# Nanobody design against a bacterial 8-oxo-dGTP diphosphatase

Target, 8-oxo-dGTP diphosphatase: MKKTVQVVGAVIENEHGEILCALRSNAMSLPNLWEFPGGKIEDGEKPEETLCREIHEELGCDIEVAQMVEDTTYDYGNIIVNLRTYLAKIVRGEPDAAEHAALVWIPRVSLKSLIWAPADIPAVEILSAERTETA

Starting nanobody, numbered sequentially along its chain: QVQLVETGGGSVQAGDSLTLSCAASERLFSFFLIGWYRQVPGKEREPVAALVISADITNYADSVEGRFTISRDNAKNTMYLRMSSLKPEDTAVYYCAALGPRPTGYGYIYWGQGTQVTVSS

Predicted structure:
């Protein structure tokens, strides 16, 4: 039976309605694909705890976690990933690309123009179809 | 005004190779991302390959990985899509697009006019 990994991702939104997108580095599995930053849920953690810990570690900022966007299961062949994505906002600090190859703030209407990791795609579809704000 | 002009489209047989070119009216490094998209009639435009300029990283849609290669010539302000092992499913209008410099709070995409690629079985 294939191993299933429980993963969370943060859909971090700024005051302009843009979403923080992170480019996976060459050193990661599924390299060079865009993702919502996050990580594996560790034993004893709730999803929100994992998100706050992972975002602090990866981006150097603190977030407040809000409602879930999507719960996706994707079969990569040798491993199954369950990805839960949550809306979030930064409450302290600014994101730094310490672990990712790049970070970019993207308006919802443009999210589908990036090439995403497969598990992230269902959340991207929902976010890009939602009401958007423009200046 | 940013202009993108695609060339190199045409009709080929399955298994053939074809190289598309996208000439930009501005320097490529002034964009955040530049890439290739394609559209089959009746379907949404989908990304094919992209070059993230700041990171110098290429990425590819799963359906073309290993068959298509994106590259650039900065001196000519030109991006290329080398397509090999073409399949009938690759038949589409191919667009070059660039995600330009972001005004505060906004991003926007510049599109070319498109070039037809037809792959016969």
């Amino acid at each position: 039976m294939k191993k299933t990994v429980q993963v969370v991702g943060a859909v971090i939104e700024n005051e302009h309605g843009e979403i923080l997108c992170a480019l996976r580095s060459n050193a990661m599995s599924l390299p060079n694909l865009w993702e919502f930053p996050g990580g594996k849920i560790e034993d004893g953690e709730k999803p929100e705890e994992t998100l706050c810990r992972e975002i602090h570690e990866e981006l150097g900022c603190d977030i407040e976690v809000a409602q879930m966007v999507e719960d996706t299961t994707y079969d990569y062949g040798n491993i199954i990933v369950n990805l839960r994505t949550y809306l979030a906002k930064i409450v302290r600090g600014e994101p730094d690309a310490a672990e990712h190859a790049a970070l970019v703030w993207i308006p919802r209407v443009s999210l589908k123009s990036l090439i995403w990791a497969p598990a992230d795609i269902p959340a991207v579809e929902i976010l890009s179809a939602e009401r958007t704000e423009t200046a | 005004q940013v202009q993108l002009v695609e060339t190199g489209g045409g009709s080929v047989q399955a298994g053939d190779s074809l190289t598309l070119s996208c000439a930009a009216s501005e320097r490529l490094f002034s964009f955040f991302l530049i890439g290739w998209y394609r559209q089959v009639p009746g379907k949404e435009r989908e990304p094919v390959a992209a070059l993230v300029i700041s990171a110098d990283i290429t990425n590819y849609a799963d359906s073309v990985e290993g068959r298509f290669t994106i590259s650039r010539d900065n001196a000519k302000n030109t991006m290329y899509l080398r397509m090999s092992s073409l399949k009938p499913e690759d038949t589409a209008v191919y667009y070059c697009a660039a995600l330009g410099p972001r005004p505060t709070g906004y991003g926007y995409i510049y599109w070319g006019q498109g070039t037809q690629v037809t792959v016969s079985s």

All structures and outcomes here are computational predictions, not measurements.

## CDR1

The first step is L33Y, at a binder leucine that only grazes target Leu114. The variant's predicted affinity is far lower than that of the parent, meaning the best design so far. No reliable bound pose emerges, perhaps because tyrosine is too bulky here.

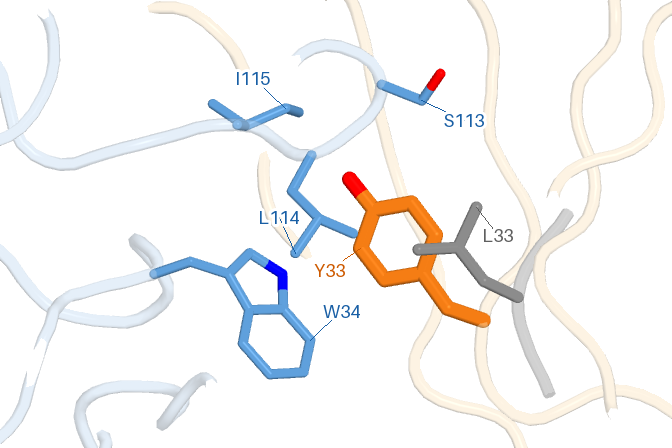
L33Y beside target Trp34, Ser113, Leu114 and Ile115, with the old side chain gray, the new one orange and target residues blue. These views use one predicted model apiece and draw its polar contacts as dashes; the description keeps to bonds found in a majority of the models.

F32P/G105T replaces a ring resting on target Trp34 and Val104, and a CDR3 glycine that brushes target Glu18. The pair makes predicted binding no different and is not kept. Neither new residue holds a contact, but binder Leu33 now meets target Trp34, which may compensate.

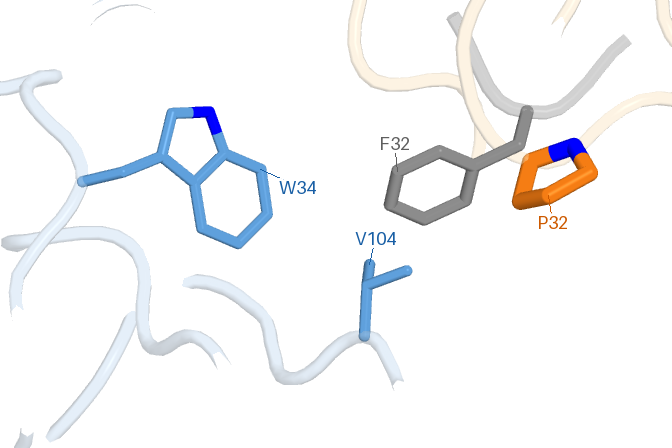
F32P with target Trp34 and Val104.

L33S puts serine in place of the leucine beside target Leu114. The prediction points to a large loss in affinity, with no dependable pose. Since tyrosine also fares badly, leucine's size and hydrophobicity may support the loop's shape.

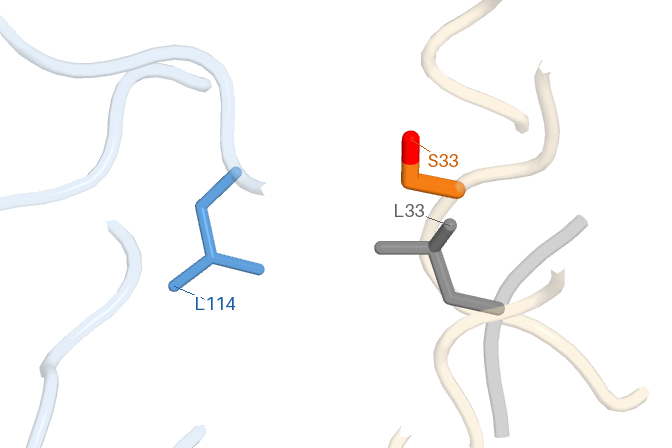
L33S next to target Leu114.

F32I swaps the ring on target Trp34 and Val104 for a branched side chain. Predicted affinity is lower than the parent's. Isoleucine reaches only Val104, and binder Asn59 stops packing against target Asn32. Unlike in the proline variant, no new contact makes up for Trp34, which may explain the difference.

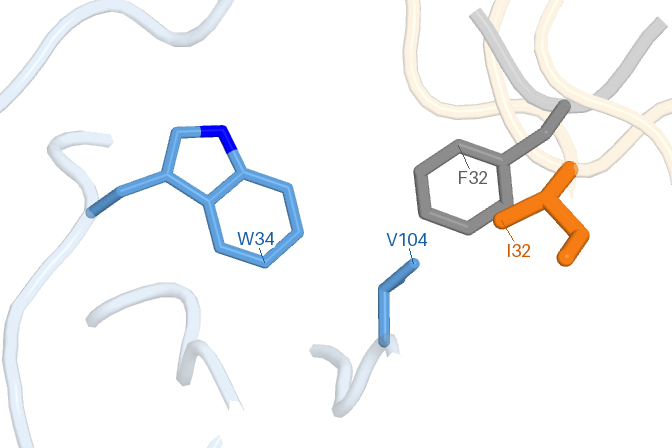
F32I with target Trp34 and Val104.

## CDR2 and CDR3

N59G removes a side chain that hydrogen-bonds to the backbone of target Asn32 and lies against both that residue and target Ile115. It makes modelled binding much weaker. The pose becomes uncertain, plausibly because glycine supplies neither the bond nor the packing.

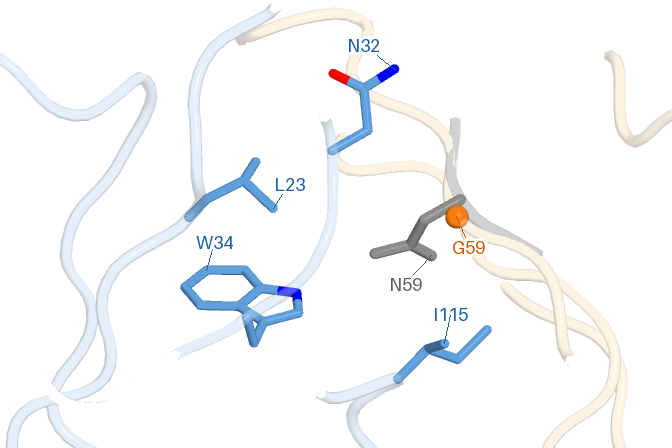
N59G overlaid on the parent's pose, with target Leu23, Asn32, Trp34 and Ile115.

Y108K changes a CDR3 tyrosine that has no lasting contact with the target. The computed result is a probable gain in affinity, and Y108K enters the parent. Lysine makes no lasting contact either, so the contacts do not explain the gain.

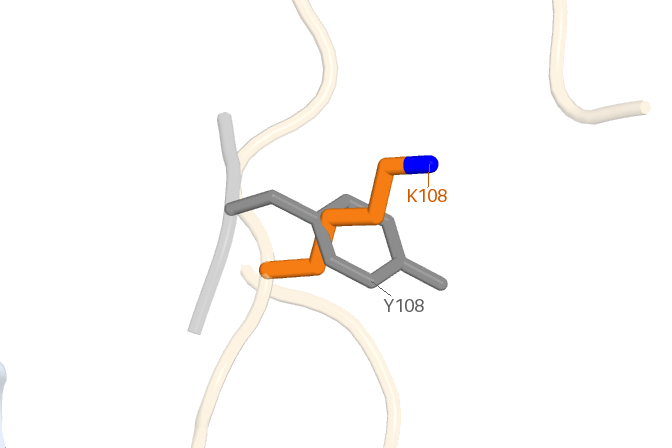
Y108K, with no target residue near enough to draw.

Y106L replaces a tyrosine that, in this parent, hydrogen-bonds to target His16 and leans on target His16 and Glu18. The variant has far lower predicted affinity and cannot be placed reliably. This version of the loop may depend on the tyrosine's ring or hydrogen bond.

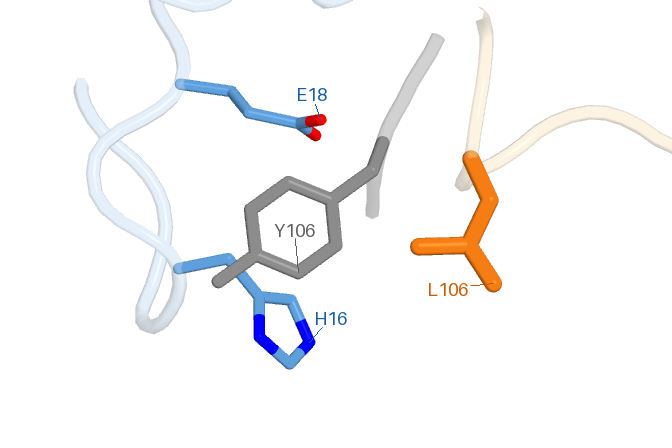
Y106L overlaid on the parent's pose, with target His16 and Glu18.

N59W/R102M alters the asparagine bonded to target Asn32 and an arginine lying against target Trp105. Together they make predicted binding much weaker, leaving no trustworthy pose. Tryptophan may fit poorly in the asparagine's place, though the two effects cannot be separated.

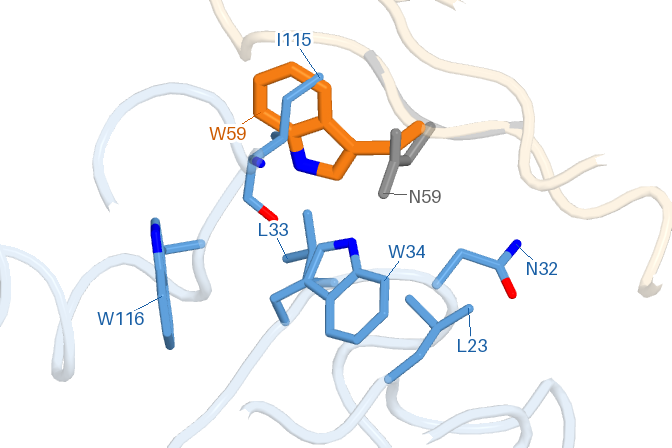
N59W overlaid on the parent's pose, with target residues including Asn32, Trp34 and Ile115.

N59L/G107R changes the same asparagine, along with a glycine that skims target Glu18 and Pro107. A large loss in affinity is expected. Leucine contacts target Leu23, Asn32 and Ile115, and arginine reaches target Val104, but the bond to Asn32's backbone is gone. Packing may be a poor substitute for that bond, although the arginine could also be responsible.

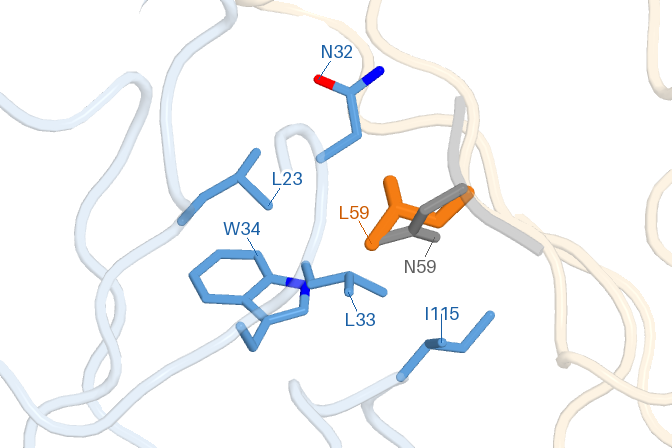
N59L among target Leu23, Asn32, Leu33, Trp34 and Ile115.

I109T places a smaller, polar residue where isoleucine lightly touches target Ser110 and Ser113. Computed affinity is far below the parent's, and the pose is unresolved. Hydrophobic bulk here may matter more than the faint contacts suggest.

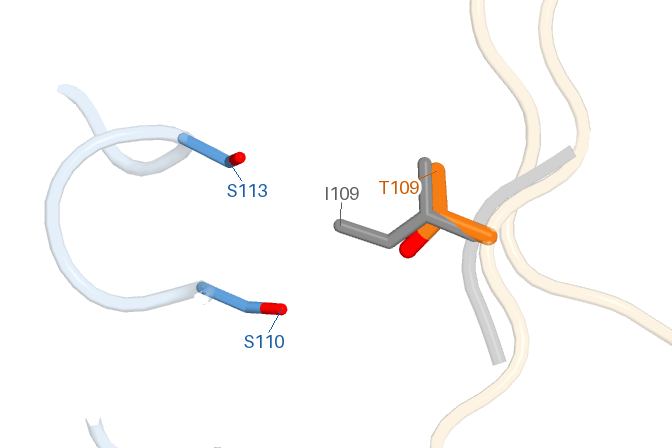
I109T overlaid on the parent's pose, with target Ser110 and Ser113.

N59G comes up again, now alongside binder Lys108, removing the side chain that meets target Asn32 and Ile115. It again makes predicted binding much weaker, with no settled pose. Every variant lacking this asparagine fares badly, consistent with its amide acting as an anchor.

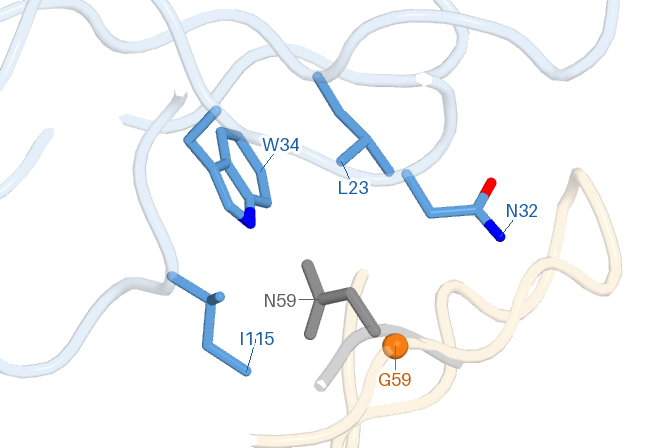
N59G with target Leu23, Asn32, Trp34 and Ile115.

## Along CDR3

R102V/T104N replaces the arginine on target Trp105 and a threonine in slight contact with target His16. The prediction is a probable loss in affinity, so the parent still carries only Y108K. Valine holds no contact, and asparagine just brushes target Glu18. Losing the long side chain against tryptophan may be the cost, but neither replacement is tested alone.

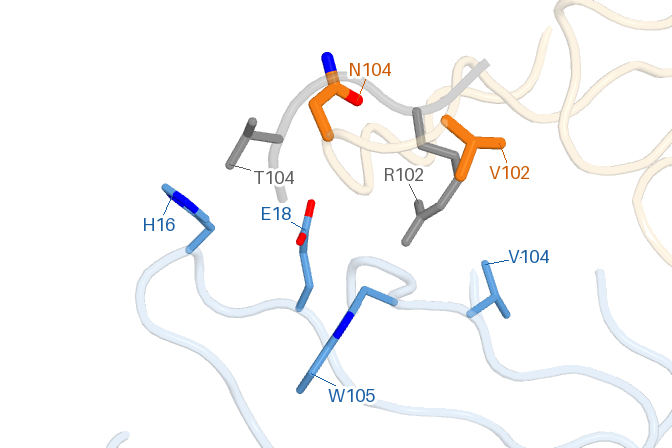
R102V/T104N with target His16, Glu18, Val104 and Trp105.

G100S adds a small side chain at a position with no stable target contact. Predicted affinity is higher than the parent's, and G100S is carried forward. Serine does not engage the target either, but binder Ile109 now settles against target Ser110. Being less flexible than glycine, serine may steady the loop.

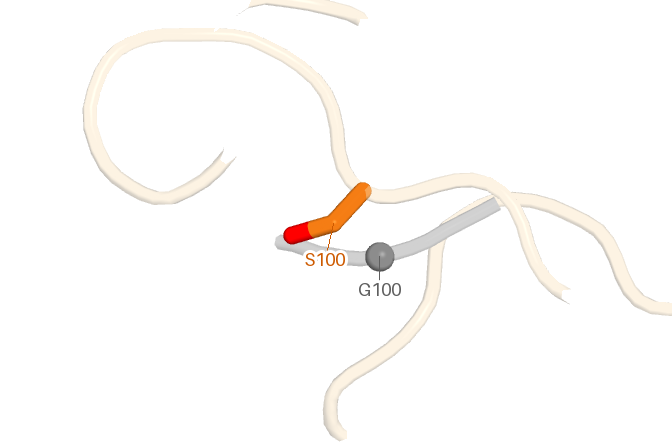
G100S, with no target residue close enough to show.

G107S/I109F changes a glycine that grazes target Glu18, Pro107 and Ser110, and the isoleucine resting on that same serine. The pair makes modelled binding stronger, and both join the parent. Binder Ser107 hydrogen-bonds through its backbone to target Glu18 and through its side chain to the backbone of target Trp105. Binder Phe109 covers target Ser110 and Ser113, while binder Tyr106 regains its bond and packing with target His16. Added polar contacts and broader packing could both contribute.

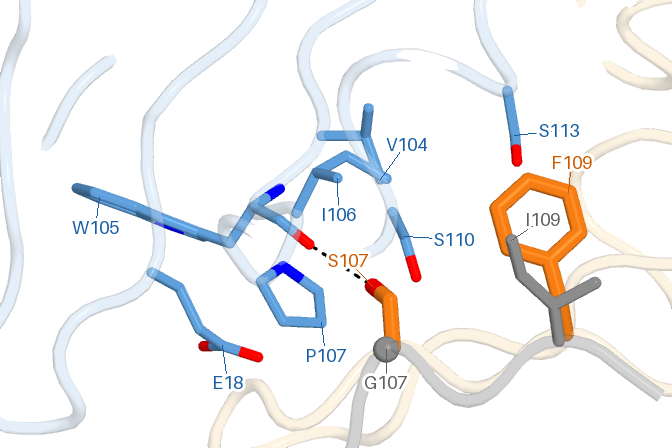
G107S/I109F with target residues including Glu18, Trp105, Ser110 and Ser113.

## Loop positions in CDR2 and CDR3

A55P/Y106L replaces a CDR2 alanine that just reaches target Ala101, and the tyrosine bonded to target His16. There is probably no real difference in computed affinity, and the parent stands. Proline holds no contact, while leucine lies against target His16, Glu18 and Pro107, perhaps offsetting the lost hydrogen bond.

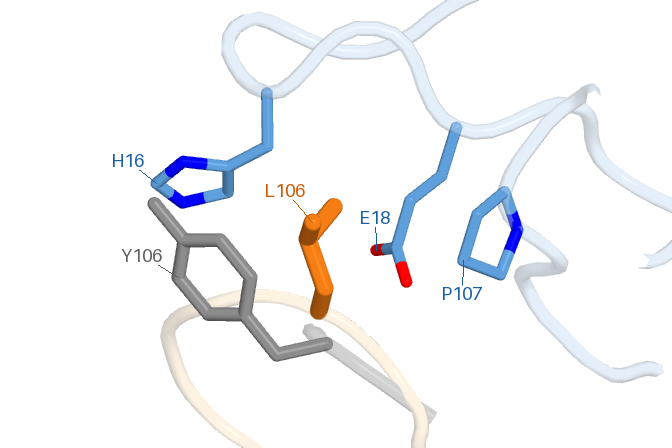
Y106L with target His16, Glu18 and Pro107.

S107A removes the hydroxyl that bonds to the backbone of target Trp105. Predicted affinity is similar to the parent's, and serine stays. Alanine keeps the backbone bond to target Glu18, and binder Tyr106 gains packing on that glutamate. The hydroxyl therefore seems dispensable, though this does not show which half of G107S/I109F brings the gain.

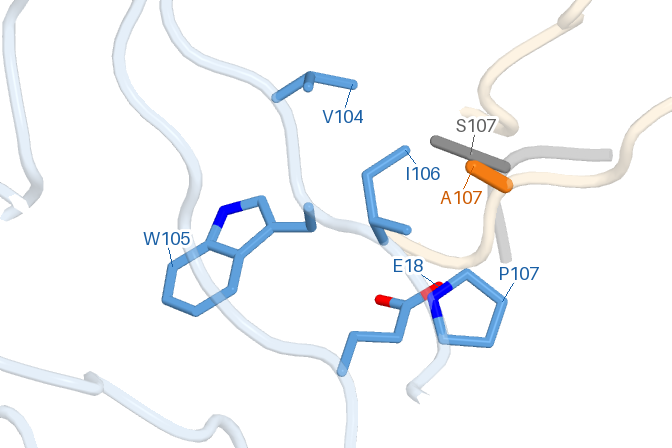
S107A with target Glu18, Val104, Trp105, Ile106 and Pro107.

S54R puts a long, charged residue in place of a CDR2 serine with no persistent target contact. It leaves predicted binding about the same and is not adopted. Arginine finds no partner either, and may simply face solvent.

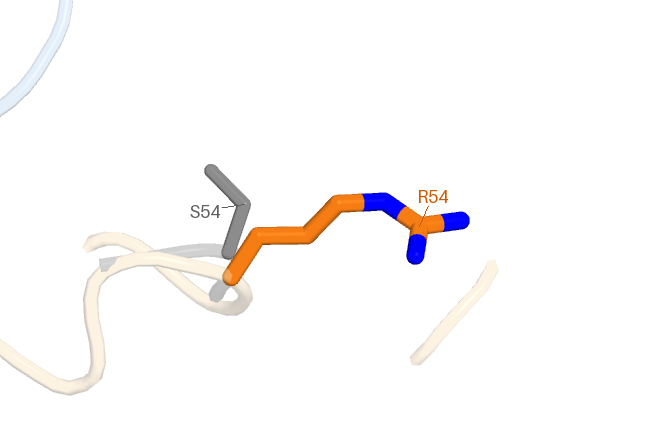
S54R, with no target residue within drawing range.

Y106L alone again replaces the tyrosine that bonds to and rests on target His16. The model suggests no real change in affinity, so tyrosine stays. Leucine contacts target His16, Glu18 and Pro107, and binder Ser107 gains a hydrogen bond to that glutamate. The same replacement is very costly before G100S and G107S/I109F, so the remodelled loop probably relies less on tyrosine.

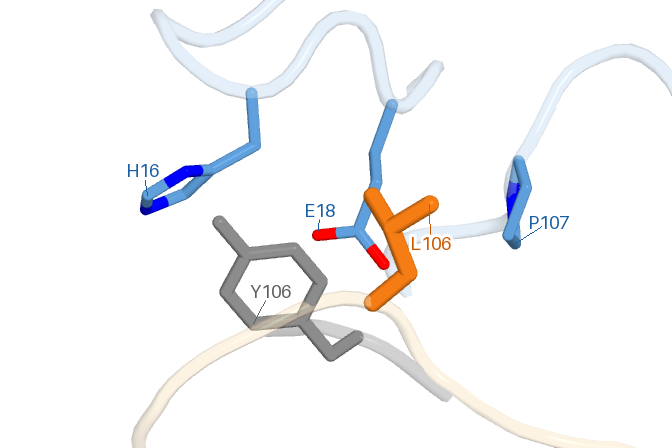
Y106L beside target His16, Glu18 and Pro107.

## The whole interface

The best design carries G100S/G107S/Y108K/F109 in CDR3, the last introduced by I109F. Its predicted binding is far better than the starting nanobody's, and its interface is modelled with confidence.

Final sequence: QVQLVETGGGSVQAGDSLTLSCAASERLFSFFLIGWYRQVPGKEREPVAALVISADITNYADSVEGRFTISRDNAKNTMYLRMSSLKPEDTAVYYCAALSPRPTGYSKFYWGQGTQVTVSS

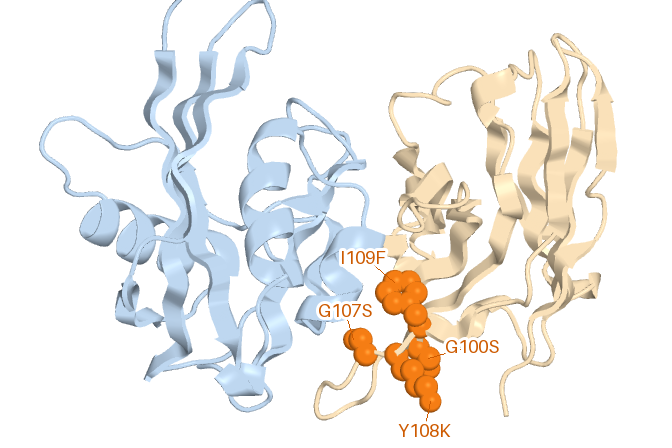
The final complex, with the target pale blue, the binder pale orange and side chains that differ from the start as orange spheres.

The predictions favor hydrophobic cover for the target's strands: binder Phe32 on target Trp34, Ala102 and Val104, binder Val52 and Ile57 around target Leu23, and binder Leu99 on target Ile106. In the framework, binder Tyr37 bonds to the backbone of target Ser113, binder Glu44 forms a salt bridge with target Lys112, and binder Pro47 meets target Ser113 and Ile115. Of these binder positions, only 32 is varied, so the others' roles rest on modelled contacts alone.

In the binder's CDR3, the predictions favor serine at 100 and lysine at 108, although neither holds a target contact. They also favor a small residue at 107, serine or alanine, whose backbone bonds to target Glu18, together with phenylalanine at 109 against the target's helix. With those present, binder position 106 accepts tyrosine or leucine against target His16.

They also favor keeping binder Leu33 and Asn59, the latter for its amide's bond to the backbone of target Asn32. The binder changes to avoid are tyrosine or serine at 33, glycine or probably a hydrophobic residue at 59, isoleucine at 32, threonine at 109, and the R102V/T104N pair.